# Tuning a minibinder against maltose O-acetyltransferase

The target is maltose O-acetyltransferase from Eubacteriales, possibly just one domain of it: MNVIKEKIYRPLIQVGLGNYIRLKKNKVSFQRLLLKGKLIIKNNNGVVKIGKNSIIHSGVKANVLGVSSGFEIYPNARLLIGDGVCMSNTRIRCQDEIRVDDNVMIGGGVTIMDSNCHSLDYNERMFSLDGGTIISAPIHIKKGAFIGAGTFILKGVTIGEKAIVAAGSVISKDIPDGEIWGGNPAAFLRKV

The starting binder is a helical protein of 63 residues: MKELTEKEAEKILDLLADLYVEENYDKYQELMKKVMEIISESPEIQKLFDRLIEKRVKKAKKE

Predicted structure:
């Protein structure tokens, strides 16, 4: 019979001491998170929340597909991960808002980016002191979606409830509820 | 039952940090179980570990 120490010691069991320190350093809100391997986090004054009973694997030994899980959150950005989400070796770069609803499954080596990172205008990229205009737009992955390994999800995309994204896809358009899409650029394949 | 010095507690935390890798997860869990047993018997030792863990969090925030 153990004395239950829910606020500090349960997370040490479920995420490990090193990850616990990184999660606290980065002001991540989490509850009953199972985290295997080393999670890389850089939160630059944004909001990061991970819902109950989610599972994150990070590292080649945890999942041979991909290298590690890593989250980079920019100032005033929001990364909102729901309850019961499973992800492995997932890379997230959040400059606006990325919302992953409950029970989403994300395969290894997936990349989620809600910005174009650099201006599309040649002169801005080359000659502006500030690097030009960076466009971001929120991403929303709705409840129960399944994201195949190696997929890129780009800015402004909404992936519908229970939608399926085939492995290796590049998603630059919305996917309706219950549809399967794949390819680069991704296209409709069939209904679930 | 037993006193635990700050240096000994720091060594336990260092070992926990080193053990959280896939090939050593069982050893990590065994050491954590022992830590949980010790802190359940001594509020003073629990306060020591709480303080040392918070110190590591504060140090990480400065880096």
């Amino acid at each position: 019979m153990n004395v239950i120490k829910e606020k500090i010691y349960r997370p040490l069991i479920q995420v490990g001491l090193g990850n616990y320190i990184r999660l606290k350093k980065n002001k991540v809100s989490f509850q009953r998170l199972l985290l295997k391997g080393k999670l890389i986090i850089k939160n630059n004054n944004g909001v990061v929340k991970i819902g109950k009973n989610s599972i994150i694997h990070s590292g080649v030994k945890a999942n041979v597909l991909g290298v590690s899980s890593g989250f980079e959150i920019y100032p005033n950005a929001r990364l909102l991960i729901g309850d019961g989400v499973c992800m492995s070796n997932t890379r997230i770069r959040c400059q606006d808002e990325i919302r992953v609803d409950d029970n989403v499954m994300i395969g290894g080596g997936v990349t989620i980016m809600d910005s174009n990172c650099h201006s599309l205008d040649y002169n801005e990229r080359m000659f502006s002191l500030d690097g030009g205009t960076i466009i971001s737009a929120p991403i929303h992955i709705k409840k129960g979606a399944f994201i195949g390994a190696g997929t890129f999800i780009l800015k402004g995309v909404t992936i519908g409830e229970k939608a399926i994204v085939a492995a290796g896809s590049v998603i630059s358009k919305d996917i309706p509820d219950g549809e399967i899409w794949g390819g680069n650029p991704a296209a409709f394949l069939r209904k679930v | 039952m037993k006193e635990l010095t700050e240096k000994e507690a720091e060594k336990i935390l260092d070992l926990l940090a080193d053990l959280y890798v896939e090939e050593n997860y069982d050893k990590y869990q065994e050491l954590m179980k022992k830590v949980m047993e010790i802190i359940s018997e001594s509020p003073e030792i629990q306060k020591l570990f709480d303080r040392l863990i918070e110190k590591r969090v504060k140090k990480a925030k400065k880096e």

The site centers on the target's N-terminal helical region, where I8, Y9, L12, I13, L17, Y20 and I21 offer hydrophobic surface. Lysines line the edges, including K5, K24, K25, K36 and K61. The binder meets this surface mostly with its third and fourth helices.

All structures and binding effects here are computed, and none has been measured. Mutations always refer to the binder, and each mutant is built on the running best and compared with it.

## 1. I39L, I53V, V57W

Binder I39, in helix 3, rests on target K5 and Y9. In helix 4, I53 touches target I8, Y9 and Y20, and V57 touches target K24.

Predicted affinity is far lower, and no reliable complex emerges. Valine may leave a gap, or tryptophan may crowd the surface, but the effects cannot be separated.

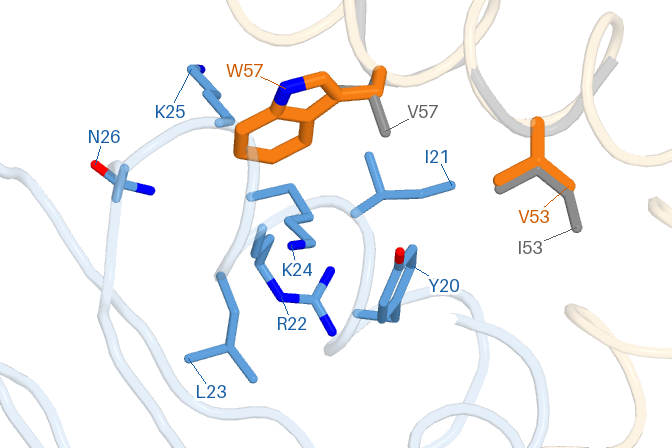
I53V and V57W, overlaid on the earlier pose near target Y20, I21 and K24, with old side chains gray, new ones orange and target residues blue. Here and below, any dashes link polar atoms that lie close in one sampled model; the text goes by what most predictions agree on, which may be fewer bonds.

## 2. M36S, A60R

Binder M36 lies against target Y9, and A60, near the end of helix 4, meets target K25.

The calculation strongly disfavors the pair and cannot place the binder with confidence. Serine gives up hydrophobic reach, and arginine brings positive charge toward a lysine. Either could hurt.

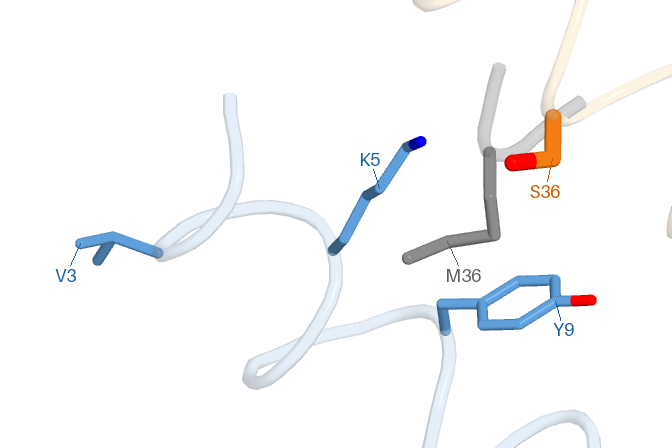
M36S beside target V3, K5 and Y9.

## 3. Y20P, A60V

In helix 2, binder Y20 covers target V15 and G16 and hydrogen-bonds to the backbone of target L35. Binder A60 touches target K25.

This mutant has much lower predicted affinity. The proline only grazes target G37 and K38, and the valine hardly reaches K25. Binder Y25 also loses its hydrogen bond to target G37. Proline lacks a backbone NH and may distort the helix here.

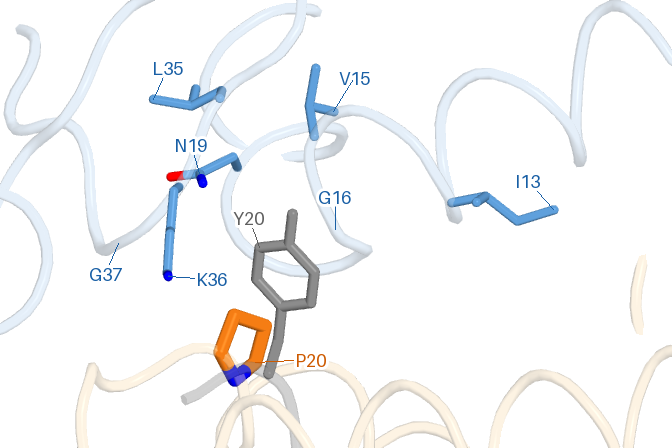
Y20P near target V15, G16 and L35.

## 4. E22Q, I53L

Binder E22 leans on target K61, while binder I53 sits among target I8, Y9 and Y20.

These conservative changes are heavily disfavored by the calculation, leaving no dependable pose. Glutamine removes a negative charge near a lysine, and leucine branches differently from isoleucine, which could spoil a close fit.

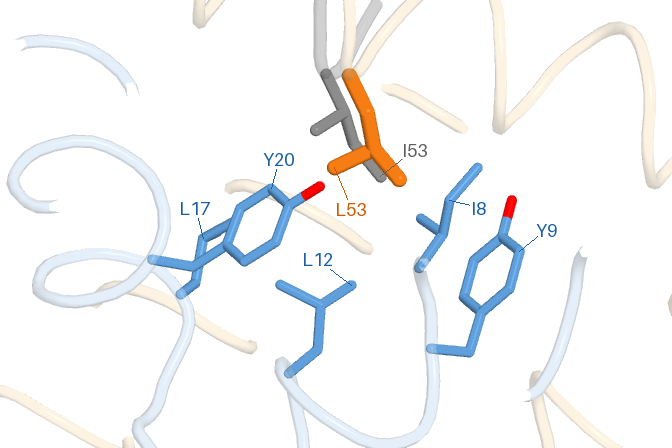
I53L among target I8, Y9, L12 and Y20.

## 5. Y20R, D50E, K61E

Binder Y20 contacts target V15, G16 and L35. Binder D50 hydrogen-bonds to target Y9, and binder K61 lies against target K25.

Predicted affinity falls sharply. With no trustworthy pose to inspect the cause is open, though arginine may be unwelcome on such a lysine-rich target.

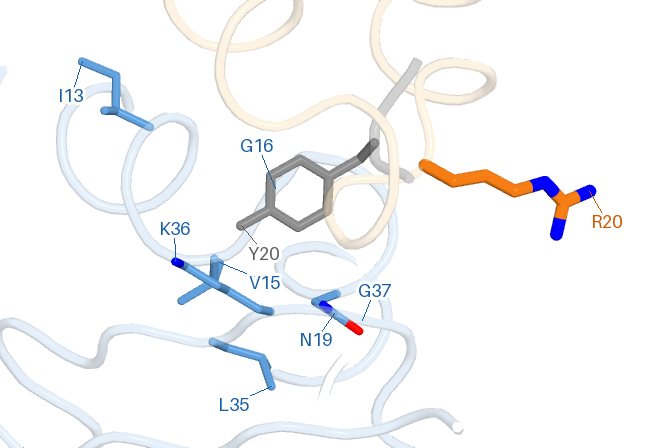
Y20R near target V15, G16 and L35.

## 6. L13F, Y20F

Binder L13, in helix 1, touches target L17. Binder Y20 combines packing on target V15 and G16 with its hydrogen bond to L35.

The result is far lower predicted affinity and an uncertain placement. Phenylalanine may be too bulky at position 13, and at position 20 it removes the tyrosine hydroxyl.

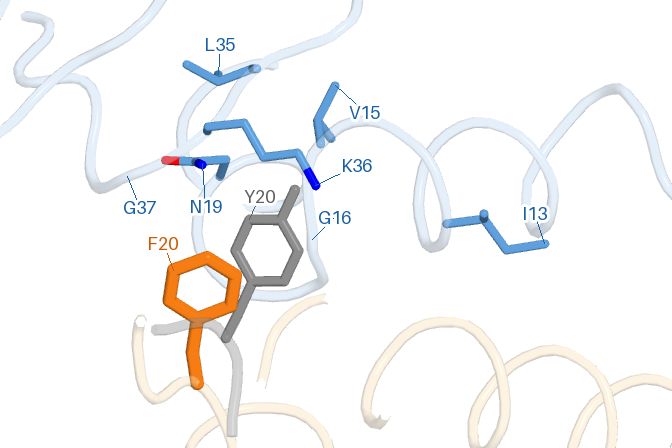
Y20F, overlaid on the earlier pose near target V15, G16 and L35.

## 7. Y20R, E44Q, D50E

Two mutations return, replacing binder Y20, by target V15, G16 and L35, and binder D50, bonded to target Y9. Binder E44 has no lasting target contact.

The calculation disfavors this combination. Neither R20 nor Q44 holds on to the target. E50 rests on target I8 in place of the hydrogen bond, and binder I53 also slips off target Y9. These lost contacts may explain the drop.

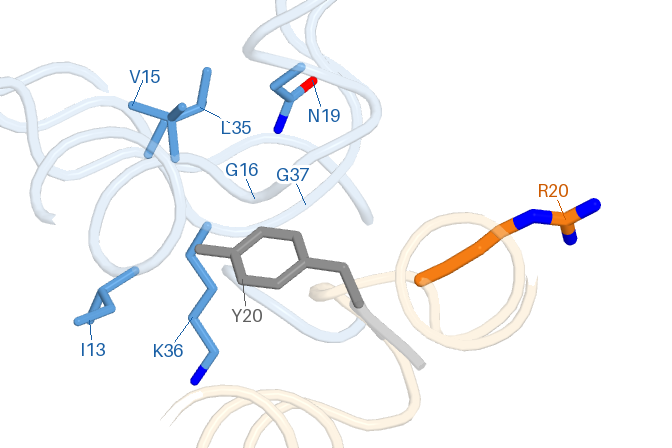
Y20R with target V15, G16, N19 and L35.

## 8. M36H, I39V, Q46N

These binder residues share a patch: M36 touches target Y9, I39 touches K5 and Y9, and Q46 touches K5.

Predicted affinity is much lower, with no convincing bound arrangement. Each replacement is shorter or more polar, so together they probably leave the patch poorly covered.

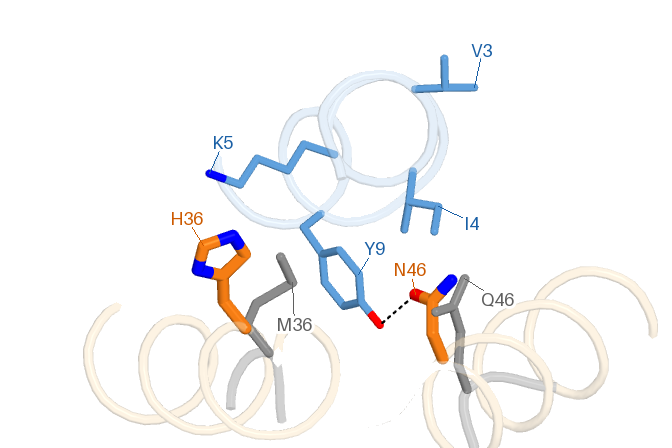
M36H and Q46N beside target V3, I4, K5 and Y9.

## 9. E22V, K61E

Binder E22 contacts target K61, and the binder's own K61 contacts target K25.

Predicted affinity is lower. V22 scarcely meets target K61, and E61 only brushes target K24 and K25, forming no salt bridge. Binder I53 also loses target Y20. An acid placed near lysines does not necessarily pair with them.

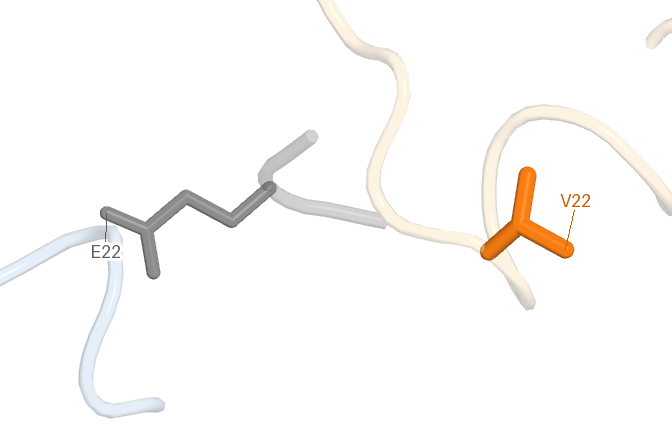
E22V, with the old binder overlaid on the new pose and no target residue close enough to draw.

## 10. Y25E, Y28M, A60N

In helix 3, binder Y25 lies on target K36 and hydrogen-bonds to the G37 backbone. Binder Y28 packs against target L12 and G16 and bonds to the backbones of L12 and L17. Binder A60 touches target K25.

The mutant is strongly disfavored by the calculation, and its pose is unresolved. Methionine cannot reproduce the hydrogen bonds of Y28, one plausible cost among these changes.

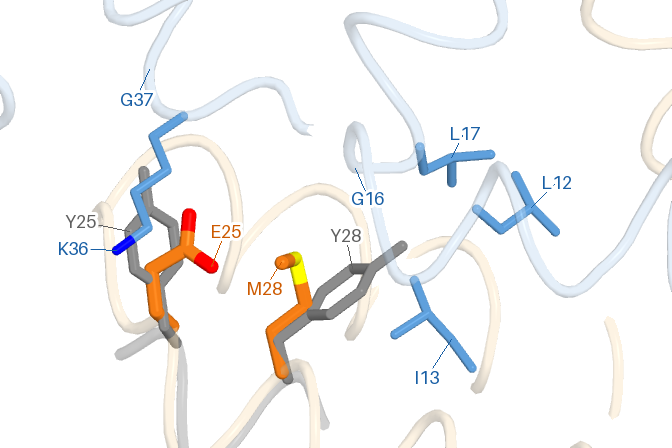
Y28M and Y25E near target L12, L17, K36 and G37.

## 11. I39Q, R56Y, A60E

Binder I39 covers target K5 and Y9, R56 lies along target I21, and A60 meets target K25.

Predicted affinity drops steeply, and no credible complex forms. A polar glutamine may suit the Y9 patch poorly, though the helix 4 mutations could matter as much.

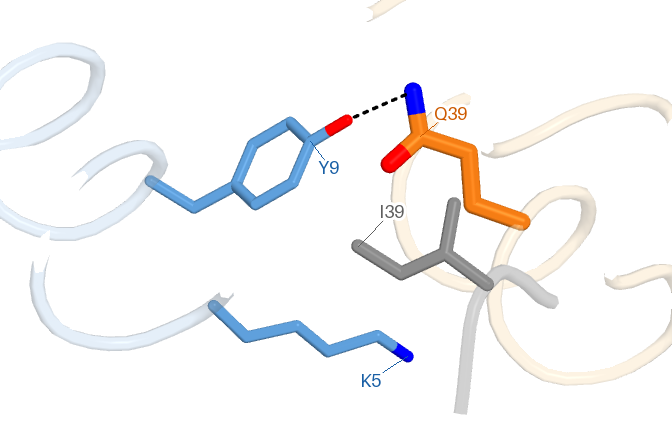
I39Q beside target K5 and Y9.

## 12. M32A, E63D

Binder M32 reaches from helix 3 to target L12 and I13. The terminal E63 only skims target K25.

The calculation disfavors the pair. D63 stays just as peripheral, while A32 nearly loses both hydrophobic partners, making the shortened methionine the likelier cause. Hydrogen bonds from binder Y20 and Y25 to the target backbone also disappear.

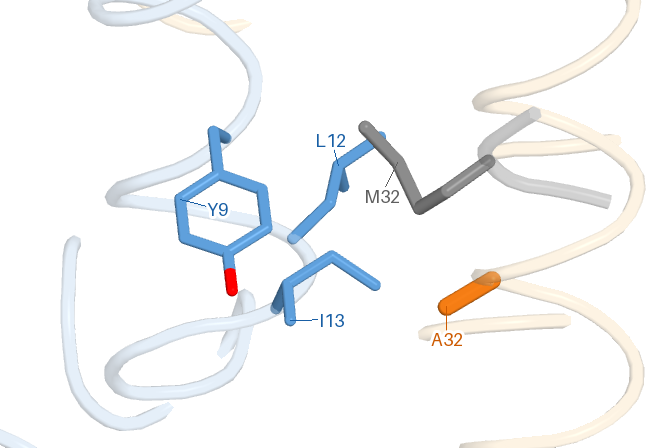
M32A facing target Y9, L12 and I13.

## 13. Y20E, Y28F

Binder Y20 contacts target V15, G16 and L35, and binder Y28 bonds to the backbones of target L12 and L17.

Predicted affinity comes out lower. Yet E20 gains a salt bridge with target R22 and hydrogen bonds to the G18 and N19 backbones. F28, lacking a hydroxyl, keeps only its packing on target G16. That loss may outweigh what the glutamate adds.

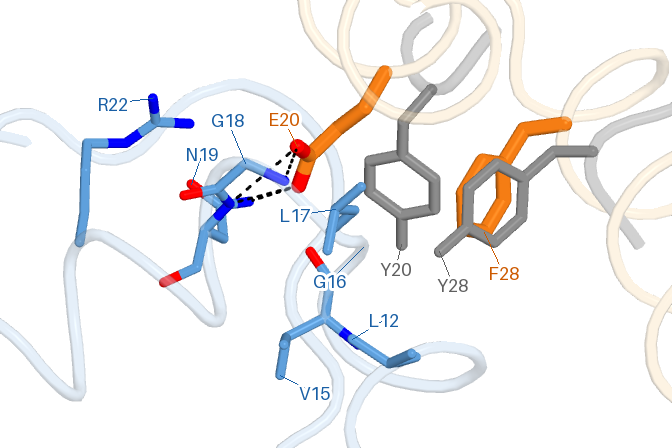
Y20E and Y28F near target L12, G16, L17, N19 and R22.

## 14. L19P, P43E

Neither binder L19, in helix 2, nor P43, at the start of helix 4, has a steady target contact.

This mutant is favored by the calculation and becomes the running best, carrying both mutations forward. The new residues still make no lasting contact. Elsewhere, binder E22 gains a salt bridge with target R22 and touches K38, and binder Q46 gains a backbone hydrogen bond to target Y9. Binder Y20 lets go of target V15, G16 and L35, so those contacts appear dispensable. Removing one proline and adding another may shift how the helices sit.

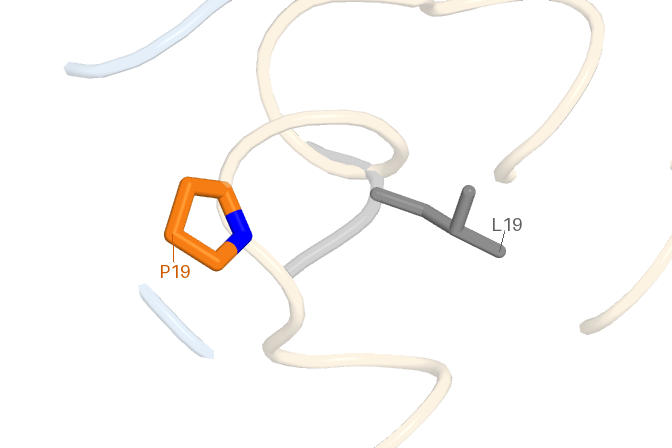
L19P, with the old binder overlaid on the new pose and no target residue near enough to draw.

## 15. L13F, Y28F

In the running best, binder L13 touches target L17, while Y28 packs on target G16 and bonds to the L12 and L17 backbones.

Predicted affinity is far lower, with no reliable pose. Both mutations have appeared in other disfavored mutants, so added bulk at 13 and the missing hydroxyl at 28 both remain suspects.

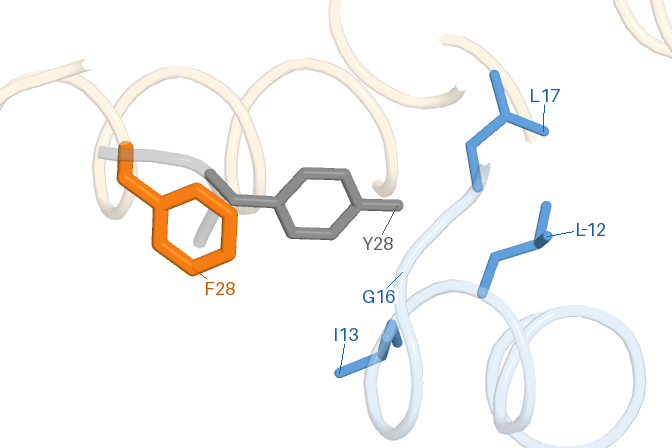
Y28F, overlaid on the earlier pose near target L12, G16 and L17.

## 16. Y25K, Q46E, I53L

Binder Y25 rests on target K36, Q46 packs and hydrogen-bonds with target Y9, and I53 now touches target L17 and Y20.

The calculation disfavors this set by a wide margin and finds no dependable placement. The new lysine may repel target K36, and leucine may again fit poorly at 53.

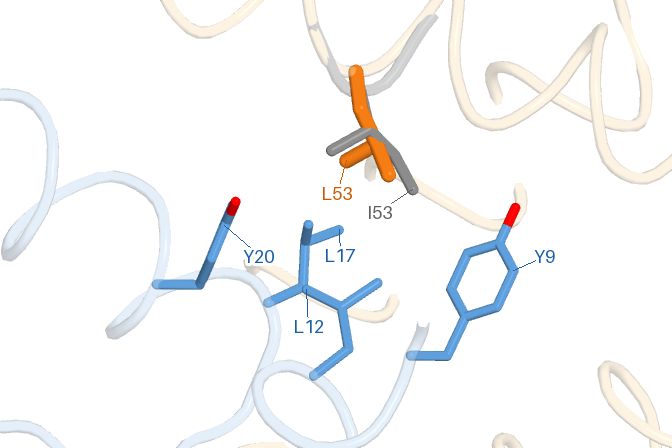
I53L, overlaid on the earlier pose among target Y9, L12, L17 and Y20.

## 17. Y28M, Q46R, D50N

Binder Y28 bonds to the backbones of target L12 and L17, and binder Q46 and D50 both hydrogen-bond to target Y9.

Here predicted affinity is lower. N50 keeps a hydrogen bond to Y9, but R46 makes only slight contact with it. M28 touches target G16 without the backbone bonds. The lost polar contacts at 28 and 46 are plausible causes.

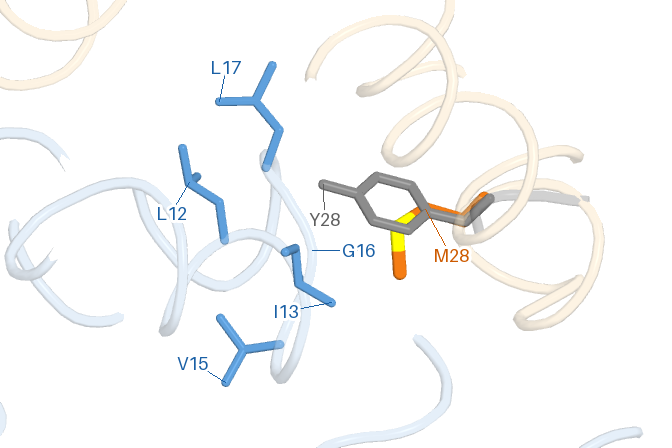
Y28M near target L12, G16 and L17.

## 18. Y25P, E41S, D50E

Binder Y25 lies on target K36, E41 has no steady target contact, and D50 hydrogen-bonds to target Y9.

Predicted affinity is higher, and all three mutations join the running best. P25 nestles against target K36, K61 and A62, probably helped by its place at the start of helix 3, where proline is well tolerated. S41 makes a backbone hydrogen bond to target N2, and the longer E50 forms a salt bridge with target K7. D50E also appeared in disfavored mutants 5 and 7, so any benefit seems to depend on its surroundings.

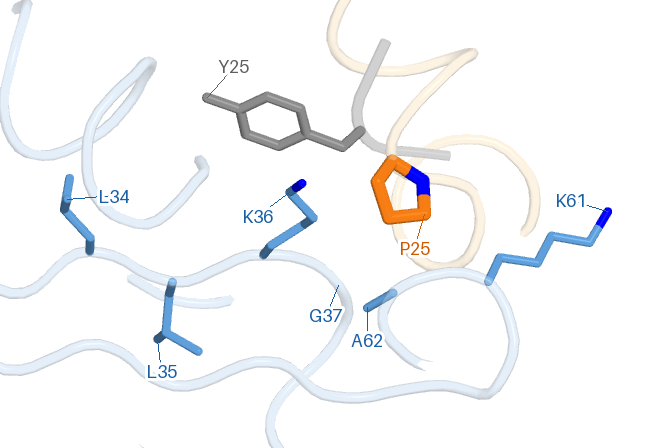
Y25P beside target K36, K61 and A62.

## The resulting design

Mutant 18 is the best overall, combining L19P, Y25P, E41S, P43E and D50E: MKELTEKEAEKILDLLADPYVEENPDKYQELMKKVMEIISSSEEIQKLFERLIEKRVKKAKKE

Its modelled interface is confident, and its predicted affinity is far higher than that of the starting binder.

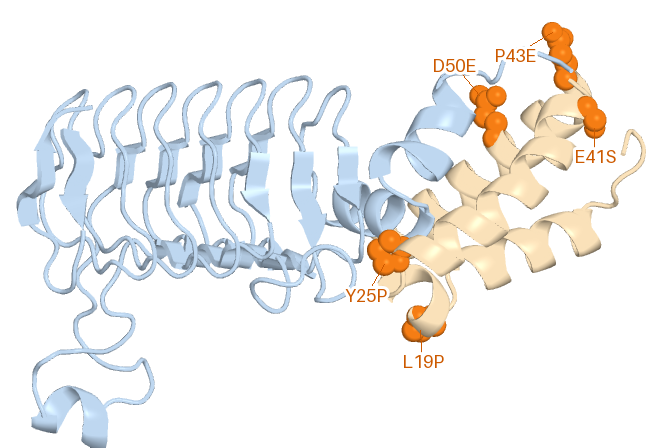
The whole final complex, with the target pale blue, the binder pale orange and side chains that differ from the start as orange spheres.

## What this target wants

The predictions favor a hydrophobic center: binder L13 and L16 on target L17, M32 on L12 and I13, M36 on I4 and I13, I39 on I8, and I53 on P11, L12, L17 and Y20. They also favor tyrosine at binder position 28, where it can hydrogen-bond to the backbones of target L12 and L17.

At the rim, the favored design pairs binder E22, E23 and E50 with target R22, K38 and K7, respectively. Binder P25 fits beside target K36, while S40, S41 and Q46 hydrogen-bond to the target's N-terminus. Binder R56, V57 and A60 lie along target I21, K24 and K25.

The predictions argue against shrinking or reshaping the central hydrophobic side chains, removing the Y28 hydroxyl, and adding positive charge near the target's lysines. Every mutant changes several residues, so these preferences are inferred from combinations.